# Reworking a nanobody against a Paenibacillaceae protein

The target was a large polyvalent protein associated domain-containing protein from Paenibacillaceae: MHYESSTETAKKIRAALRRAFPGQTFSVRSSADSVSVSWEDGPFVPDVEDVLHAFQSYETRRSSGEDRREAVGYGWEGRRIVGAQYLRTSRRLSAARRARVAERLAEQGVSIQDATKPLLLAAEREIIQQQAHSVLEQMEAWEAAWSEYMHRLRQLEDLEAQGRYGYQLRMPRAALGRATQRLRALDPDFCRRLHI

The starting binder was a 118-residue nanobody: EVQLVESGGGLVQPGGSLRLSCAASGYTFSDFPFGWYRQAPGKGREFVAAIYDEGLIKYADSVKGRFTISRDNSKNTVYLQMNSLRAEDTAVYYCAAVNLIGLLYWYWGQGTQVTVSS

Folding the sequences together gives this model.
Amino acid sequence: MHYESSTETAKKIRAALRRAFPGQTFSVRSSADSVSVSWEDGPFVPDVEDVLHAFQSYETRRSSGEDRREAVGYGWEGRRIVGAQYLRTSRRLSAARRARVAERLAEQGVSIQDATKPLLLAAEREIIQQQAHSVLEQMEAWEAAWSEYMHRLRQLEDLEAQGRYGYQLRMPRAALGRATQRLRALDPDFCRRLHI
Amino acid sequence: EVQLVESGGGLVQPGGSLRLSCAASGYTFSDFPFGWYRQAPGKGREFVAAIYDEGLIKYADSVKGRFTISRDNSKNTVYLQMNSLRAEDTAVYYCAAVNLIGLLYWYWGQGTQVTVSS
Repeated sequence: MHYESSTETAKKIRAALRRAFPGQTFSVRSSADSVSVSWEDGPFVPDVEDVLHAFQSYETRRSSGEDRREAVGYGWEGRRIVGAQYLRTSRRLSAARRARVAERLAEQGVSIQDATKPLLLAAEREIIQQQAHSVLEQMEAWEAAWSEYMHRLRQLEDLEAQGRYGYQLRMPRAALGRATQRLRALDPDFCRRLHI
Repeated sequence: EVQLVESGGGLVQPGGSLRLSCAASGYTFSDFPFGWYRQAPGKGREFVAAIYDEGLIKYADSVKGRFTISRDNSKNTVYLQMNSLRAEDTAVYYCAAVNLIGLLYWYWGQGTQVTVSS
């Protein structure tokens, strides 16, 4: 078996998390025997722990009267590696996310101060599912409207490149105008960001 | 880094079936919505289907009852089962995914050609 420091384990974990959760900021800290991973909002603890499990090199063995940590190693590039003894996770909610969870719980008649951890987690999952529902509606409606807008824009540009002018462009301009209005009706904030 | 790779396209006769796959690499996170889009020659990109989970699925009207979207999170793969194919289904099919973490980022695959002809 090949031994490595907790710092070496932490470097591998950092790379794996970047690959698994692009765009998510993690704090990965090492100590003599541990790697601690912390983050705000983002993926739930079990999803992060699934990634970390690939770097678990110790197992707790229960025997009469006590628990023991035994080095079993993890597989890496054809070798067994013994790295950090402990891998720890800590997830917290941002103030904004906590406020939305509190609002959702209040709709159920529950104060966030009285909510159990399972109830908090369930409320947060409902918020994420509501966001996913909105994204799927955008996928369905917005992409169709975007495709029509792009088609009409290209049609107008082609006619202009052919030297058409004035009254010859009246109907193409009106078609682009209608396509633009449909796109803006679906997501005005997104259109504003794209200067449409 | 998220990469989407489509496969399963090809040439098929009208009335036939194909199964498209979209394999996602570079993440194990299962909460991304996925969609299928298609683009025929000379036309804009058209929505086909989207999935978040089994309780949240959408289809374009033109494919309802013929196409089925599904996902296997253990393989980070999304599928599009296409039955009763018609000439108008001929297009390049693209997989898309949306990262719900932080800013909404759209990821697109390279596309796979589906051709329905005699």

Residues are numbered sequentially along each chain, not by an antibody scheme. No binder here was made or tested; all structures and binding effects are predictions.

The site centred on a target helix with a greasy face of A132, V135, L136 and M139, flanked by polar Q129 and E140. Nearby lay the target's loops around P22 and P43, and its acidic D47. The starting design was the first running best.

## Round 1: Y52->R

With Y52->R, predicted binding dropped sharply. The binder's Y52, in CDR2, had rested against the target's Q129 and A132, and the arginine variant had no reliable pose. A flexible, charged chain was probably a poor substitute for a flat ring over that small alanine.

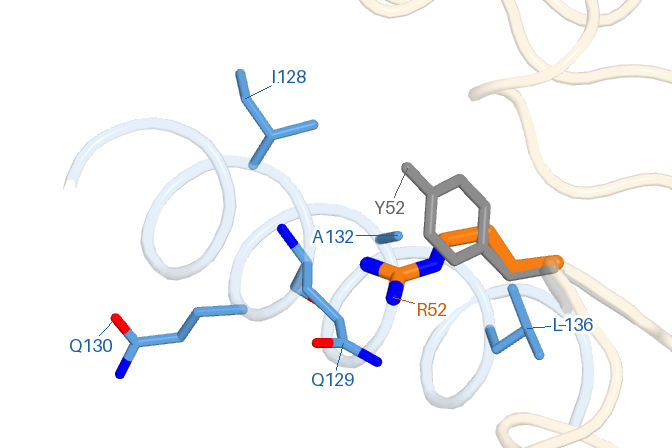
Y52->R laid onto the earlier pose near the target's Q129 and A132, with the old side chain gray, the new one orange and target residues blue. Each close-up shows one of several predicted models, with close polar atoms joined by dashes; the text counts only contacts that most of the models share.

## Round 2: Y52->T/D53->V

Y52->T/D53->V greatly weakened predicted affinity. The pair removed the ring and the neighbouring aspartate, which had only grazed the target's Q129. No dependable pose emerged, and this round could not divide the blame.

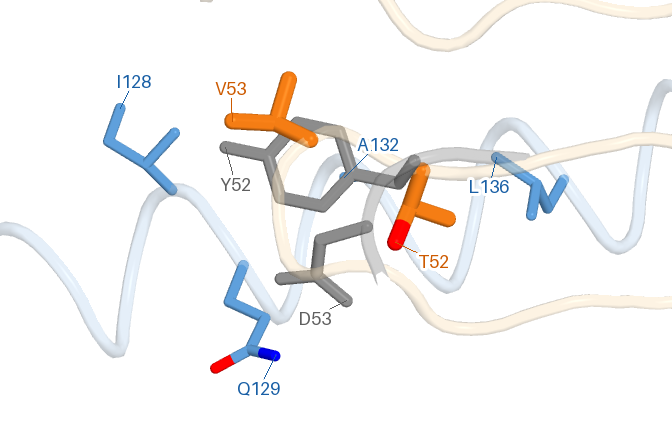
Y52->T/D53->V laid onto the earlier pose beside the target's Q129 and A132.

## Round 3: I101->F

The I101->F variant's predicted affinity rose above the running best. In CDR3, isoleucine had lain against the target's G42 and P43, while phenylalanine kept only G42. A flat ring can suit the exposed backbone of a glycine, but the contacts alone did not explain the gain. F101 was carried forward.

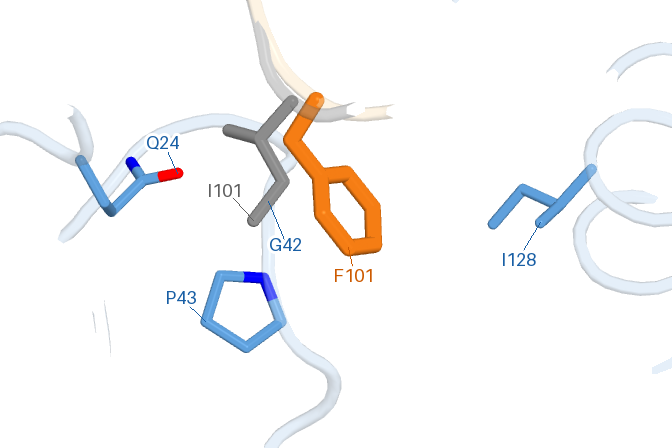
I101->F near the target's G42 and P43.

## Round 4: Y52->S

The binder with Y52->S was expected to bind far less avidly than the running best. Serine kept a hydroxyl but presumably could not cover the target's Q129 and A132 as tyrosine had, and the pose became uncertain.

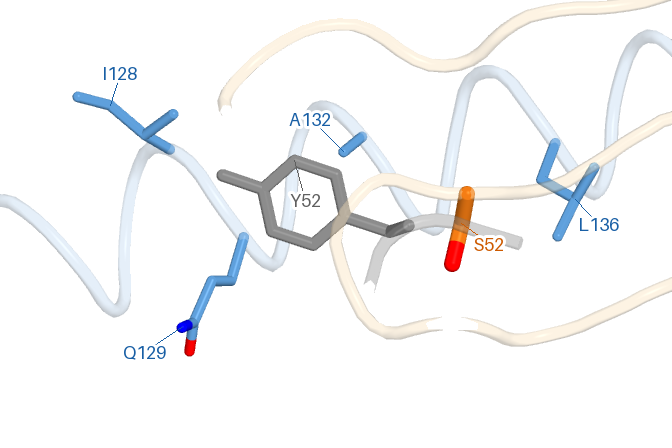
Y52->S beside the target's Q129 and A132.

## Round 5: N99->Q

Modelled binding held steady with N99->Q. Both amides merely brushed the target's P22 from CDR3, so the extra length seemed to offer nothing. N99 stayed.

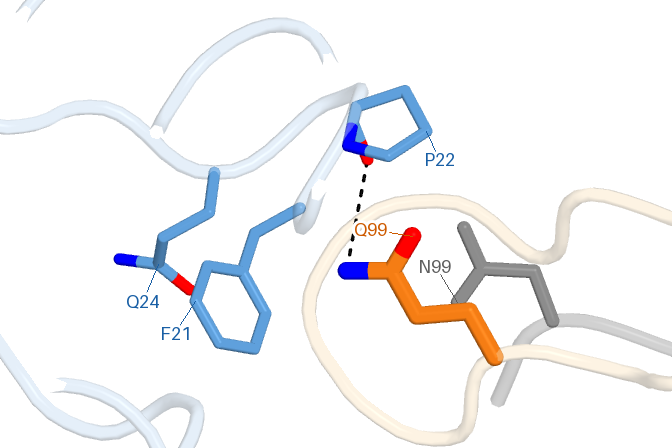
N99->Q near the target's P22.

## Round 6: Y105->Q

Y105->Q left predicted affinity about where it was. The CDR3 tyrosine had leaned on the target's D189, which glutamine hardly reached, while the binder's W108 picked up the target's W142. Either the changes balanced or neither mattered much. Y105 stayed.

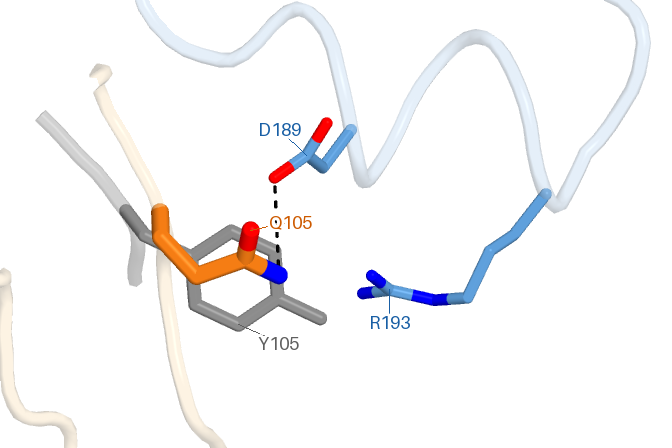
Y105->Q near the target's D189 and R193.

## Round 7: D31->Y/Y52->T/L103->P

The predicted affinity of D31->Y/Y52->T/L103->P sank below the running best. In CDR1, D31 had sat near the like charge of the target's D47, while L103 in CDR3 had no stable contact. The variant could not be placed reliably. Losing the Y52 ring was the likely culprit, though three simultaneous replacements left that open.

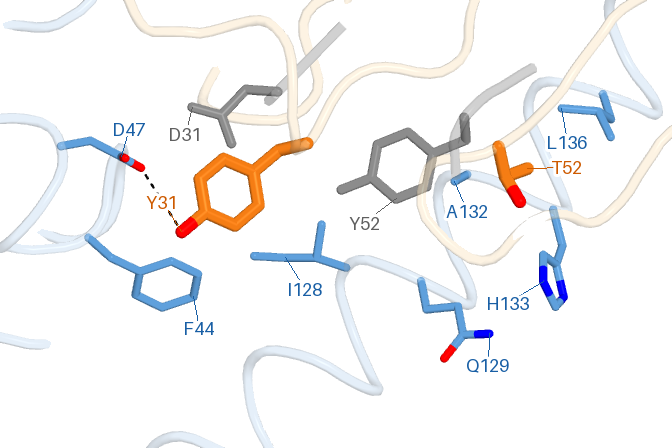
D31->Y and Y52->T with the target's F44, D47, Q129 and A132.

## Round 8: Y52->T

With Y52->T alone, the binder was expected to bind much less avidly. Tyrosine's packing on the target's Q129 and A132 again gave way to an uncertain pose. Threonine was thus enough to do the damage, suggesting that this spot needed a broad ring.

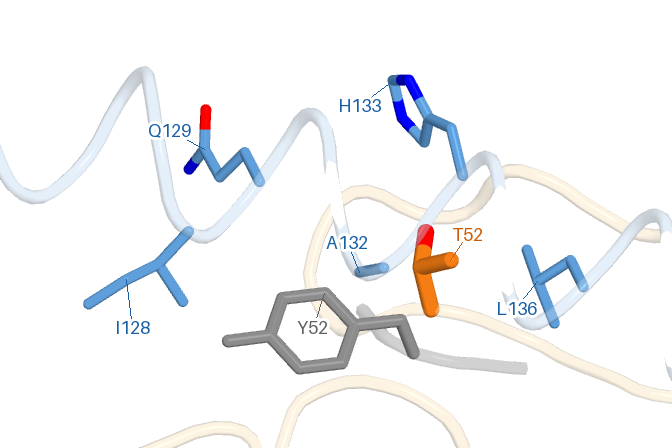
Y52->T beside the target's Q129, A132 and L136.

## Round 9: G35->I

Computed binding fell steeply with G35->I. This glycine at the end of CDR1 had just touched the target's M139, and no convincing pose survived its replacement. A branched side chain probably filled room that the methionine needed, or disturbed the nanobody's own packing.

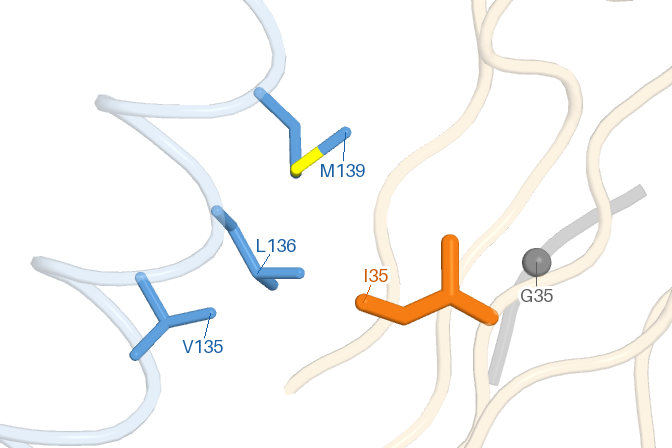
G35->I near the target's V135, L136 and M139.

## Round 10: D31->Y/P33->V

D31->Y/P33->V improved predicted affinity. Where the binder's D31 had faced a like charge, Y31 packed against the target's P43, F44 and D47, and hydrogen-bonded to both D47 and the F44 backbone. P33 had touched the target's V135 and L136; V33 added A132 and M139.

Elsewhere, the binder's V2 and N99 engaged the target's P22 and its Y27 reached R19, while its W106 lost D187. Relieved repulsion and fuller coverage of the helix were both plausible causes. The pair was carried forward.

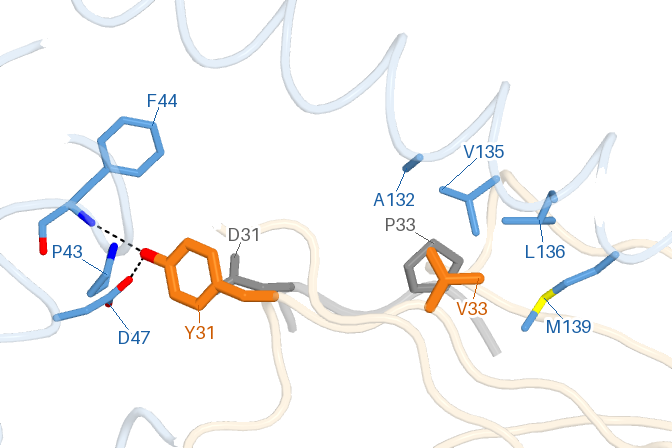
D31->Y/P33->V with the target's P43, F44, D47, V135 and M139.

## Round 11: Y52->M/L56->R/K58->L

The Y52->M/L56->R/K58->L variant's predicted affinity fell far below the running best. Besides the Y52 ring, CDR2 gave up L56, which had covered the target's A132, H133 and L136, and K58, which had formed salt bridges with E137 and E140. No trustworthy pose remained, and any of the three could have contributed.

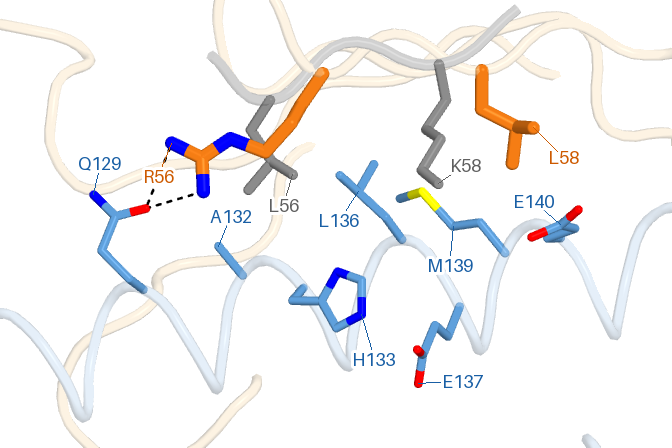
L56->R and K58->L near the target's L136, E137 and E140.

## Round 12: W106->F

The binder with W106->F was expected to bind about as avidly as the running best. The CDR3 tryptophan had packed on the target's M139, and phenylalanine also reached W142 and E143. The smaller ring seemed adequate, but its added contacts brought no clear benefit, so W106 stayed for this round.

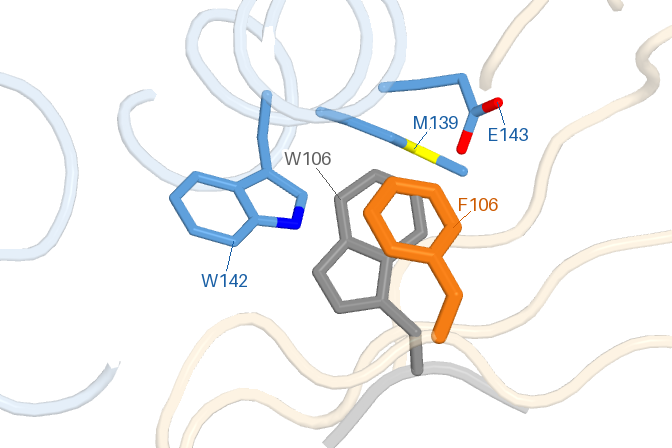
W106->F by the target's M139, W142 and E143, with the old binder laid onto the new pose.

## Round 13: L100->I/L103->P/W106->F

Modelled binding rose with L100->I/L103->P/W106->F. Like leucine, I100 packed on the target's A132 and V135, but its contact with Q131 became a hydrogen bond from the binder's backbone. Position 103 still had no lasting contact, and F106 added the target's W142 and D187 to M139. The binder's L104 gained the target's Q138, while V2 and N99 lost their holds on P22.

Since W106->F alone had been neutral, the branched isoleucine and rigid proline may have helped by shaping CDR3, though neither was isolated. All three were carried forward.

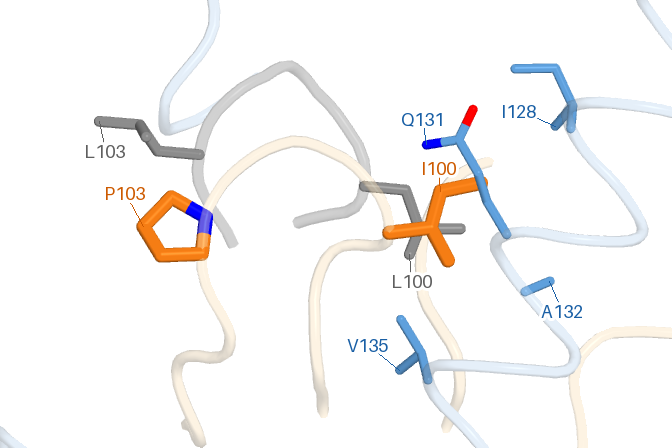
L100->I and L103->P with the target's Q131, A132 and V135.

## Round 14: L56->R

L56->R severely weakened predicted affinity. Leucine had nestled against the target's A132, H133 and L136, and with arginine the pose was unresolved. Putting a charge on that largely nonpolar patch was probably costly.

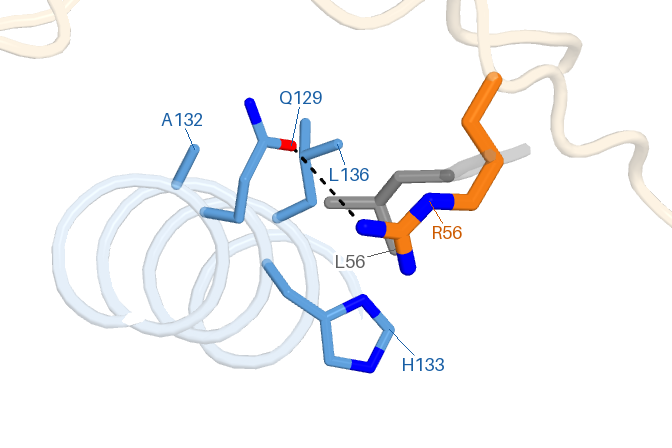
L56->R beside the target's A132, H133 and L136.

## Round 15: Y31->R

The Y31->R variant's predicted affinity slipped below the running best. Tyrosine had packed on the target's F21, P43 and D47 and hydrogen-bonded to F44 and D47. Arginine might have paired with D47, yet it only skimmed Q24, and the binder's L56 lost the target's L136. Ring packing and a well-placed hydroxyl apparently mattered more than opposite charge.

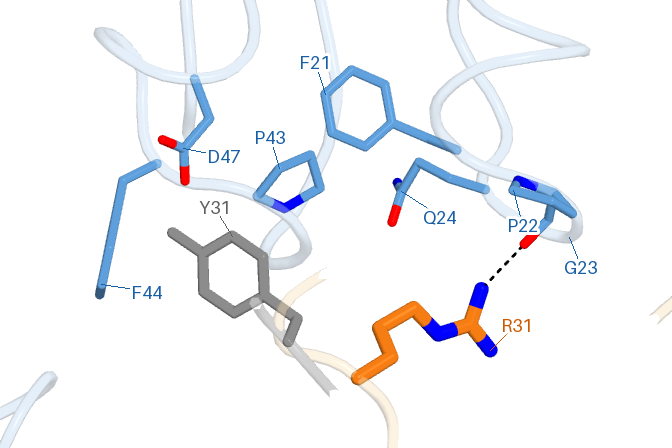
Y31->R among the target's F21, Q24, P43, F44 and D47.

## Round 16: L104->G

With L104->G, the binder was expected to bind about as avidly as before. Glycine gave up leucine's contact with the target's Q138. The binder's I100 also lost its hydrogen bond to Q131, while N99 regained one to the P22 backbone, perhaps in compensation. L104 stayed.

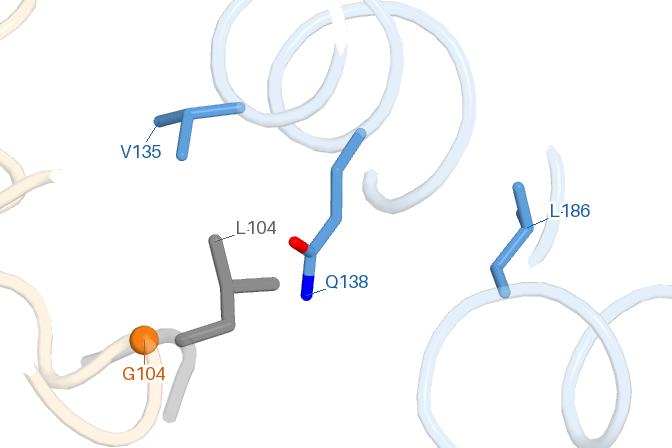
L104->G near the target's V135, Q138 and L186.

## Round 17: N99->S

Computed binding increased with N99->S. Asparagine had only glanced off the target's P22 and V135, whereas serine packed against P22 and hydrogen-bonded to its backbone. The binder's F101 also gained the target's G23 and Q24. A short polar group probably let CDR3 settle closer to this loop than either amide had. S99 was carried forward.

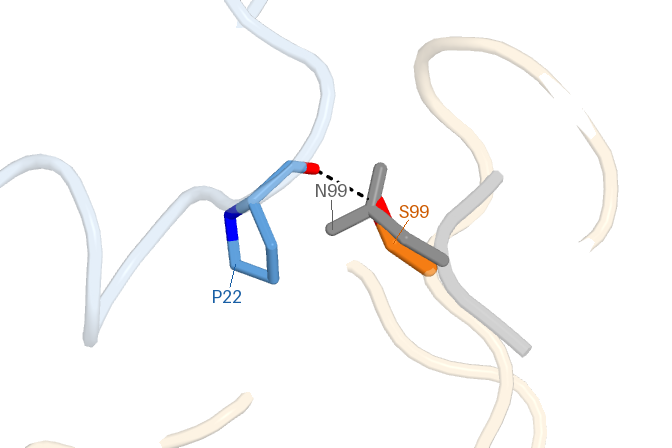
N99->S beside the target's P22.

## Round 18: L56->R

Tried on the updated running best, L56->R again cut predicted affinity heavily. Leucine's contacts with the target's A132, H133 and L136 gave way to no credible pose, so the CDR3 change had evidently not made this patch more tolerant.

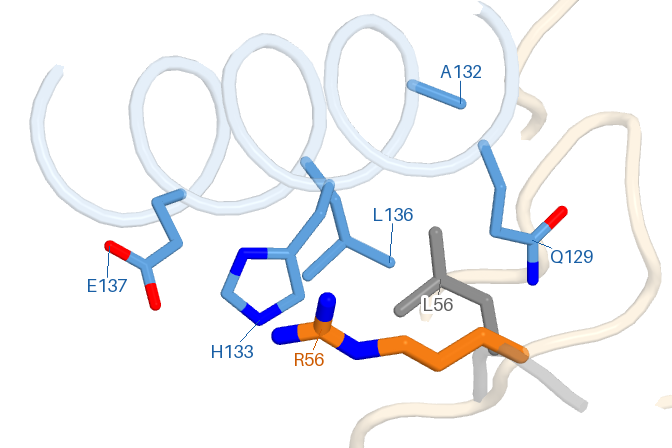
L56->R laid onto the earlier pose near the target's A132, H133 and L136.

## The final design

The overall best came from round 17: EVQLVESGGGLVQPGGSLRLSCAASGYTFSYFVFGWYRQAPGKGREFVAAIYDEGLIKYADSVKGRFTISRDNSKNTVYLQMNSLRAEDTAVYYCAAVSIFGPLYFYWGQGTQVTVSS

It carried D31->Y/P33->V/N99->S/L100->I/I101->F/L103->P/W106->F. Its interface was modelled with confidence, and its predicted binding was far better than that of the starting design.

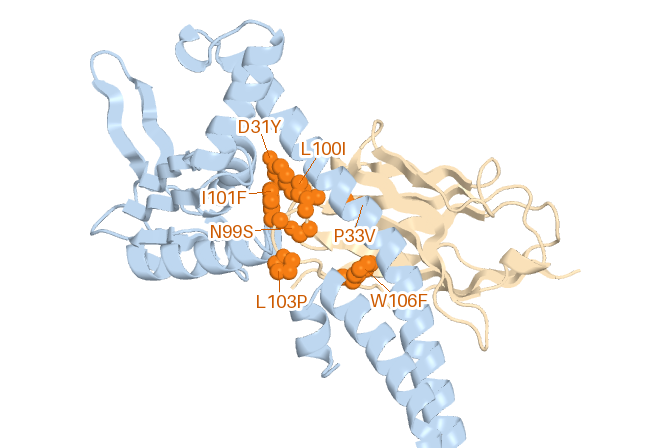
The final complex, with the target pale blue, the binder pale orange and side chains that differ from the start as orange spheres.

## What this target wants

The predictions favored nonpolar cover for the target's A132, V135, L136 and M139, supplied by the binder's V33, Y52, L56, V98, I100 and F106. They favored keeping tyrosine at 52, leucine at 56 and glycine at 35, while either tryptophan or phenylalanine served at 106. The binder's K58 retained a salt bridge with the target's E140, and Y37 a hydrogen bond to the M139 backbone, although neither was tested alone.

At the target's loops, the predictions favored rings and well-placed hydroxyls: the binder's Y31 against P43, F44 and D47, F101 across G23, Q24, G42 and P43, and a short S99 at P22. Binder positions 104 and 105 each tolerated a smaller residue.

The predictions argued against arginine at binder positions 31, 52 and 56, small polar residues at 52, and bulk at 35. An acid at 31, facing the target's D47, also looked worth avoiding.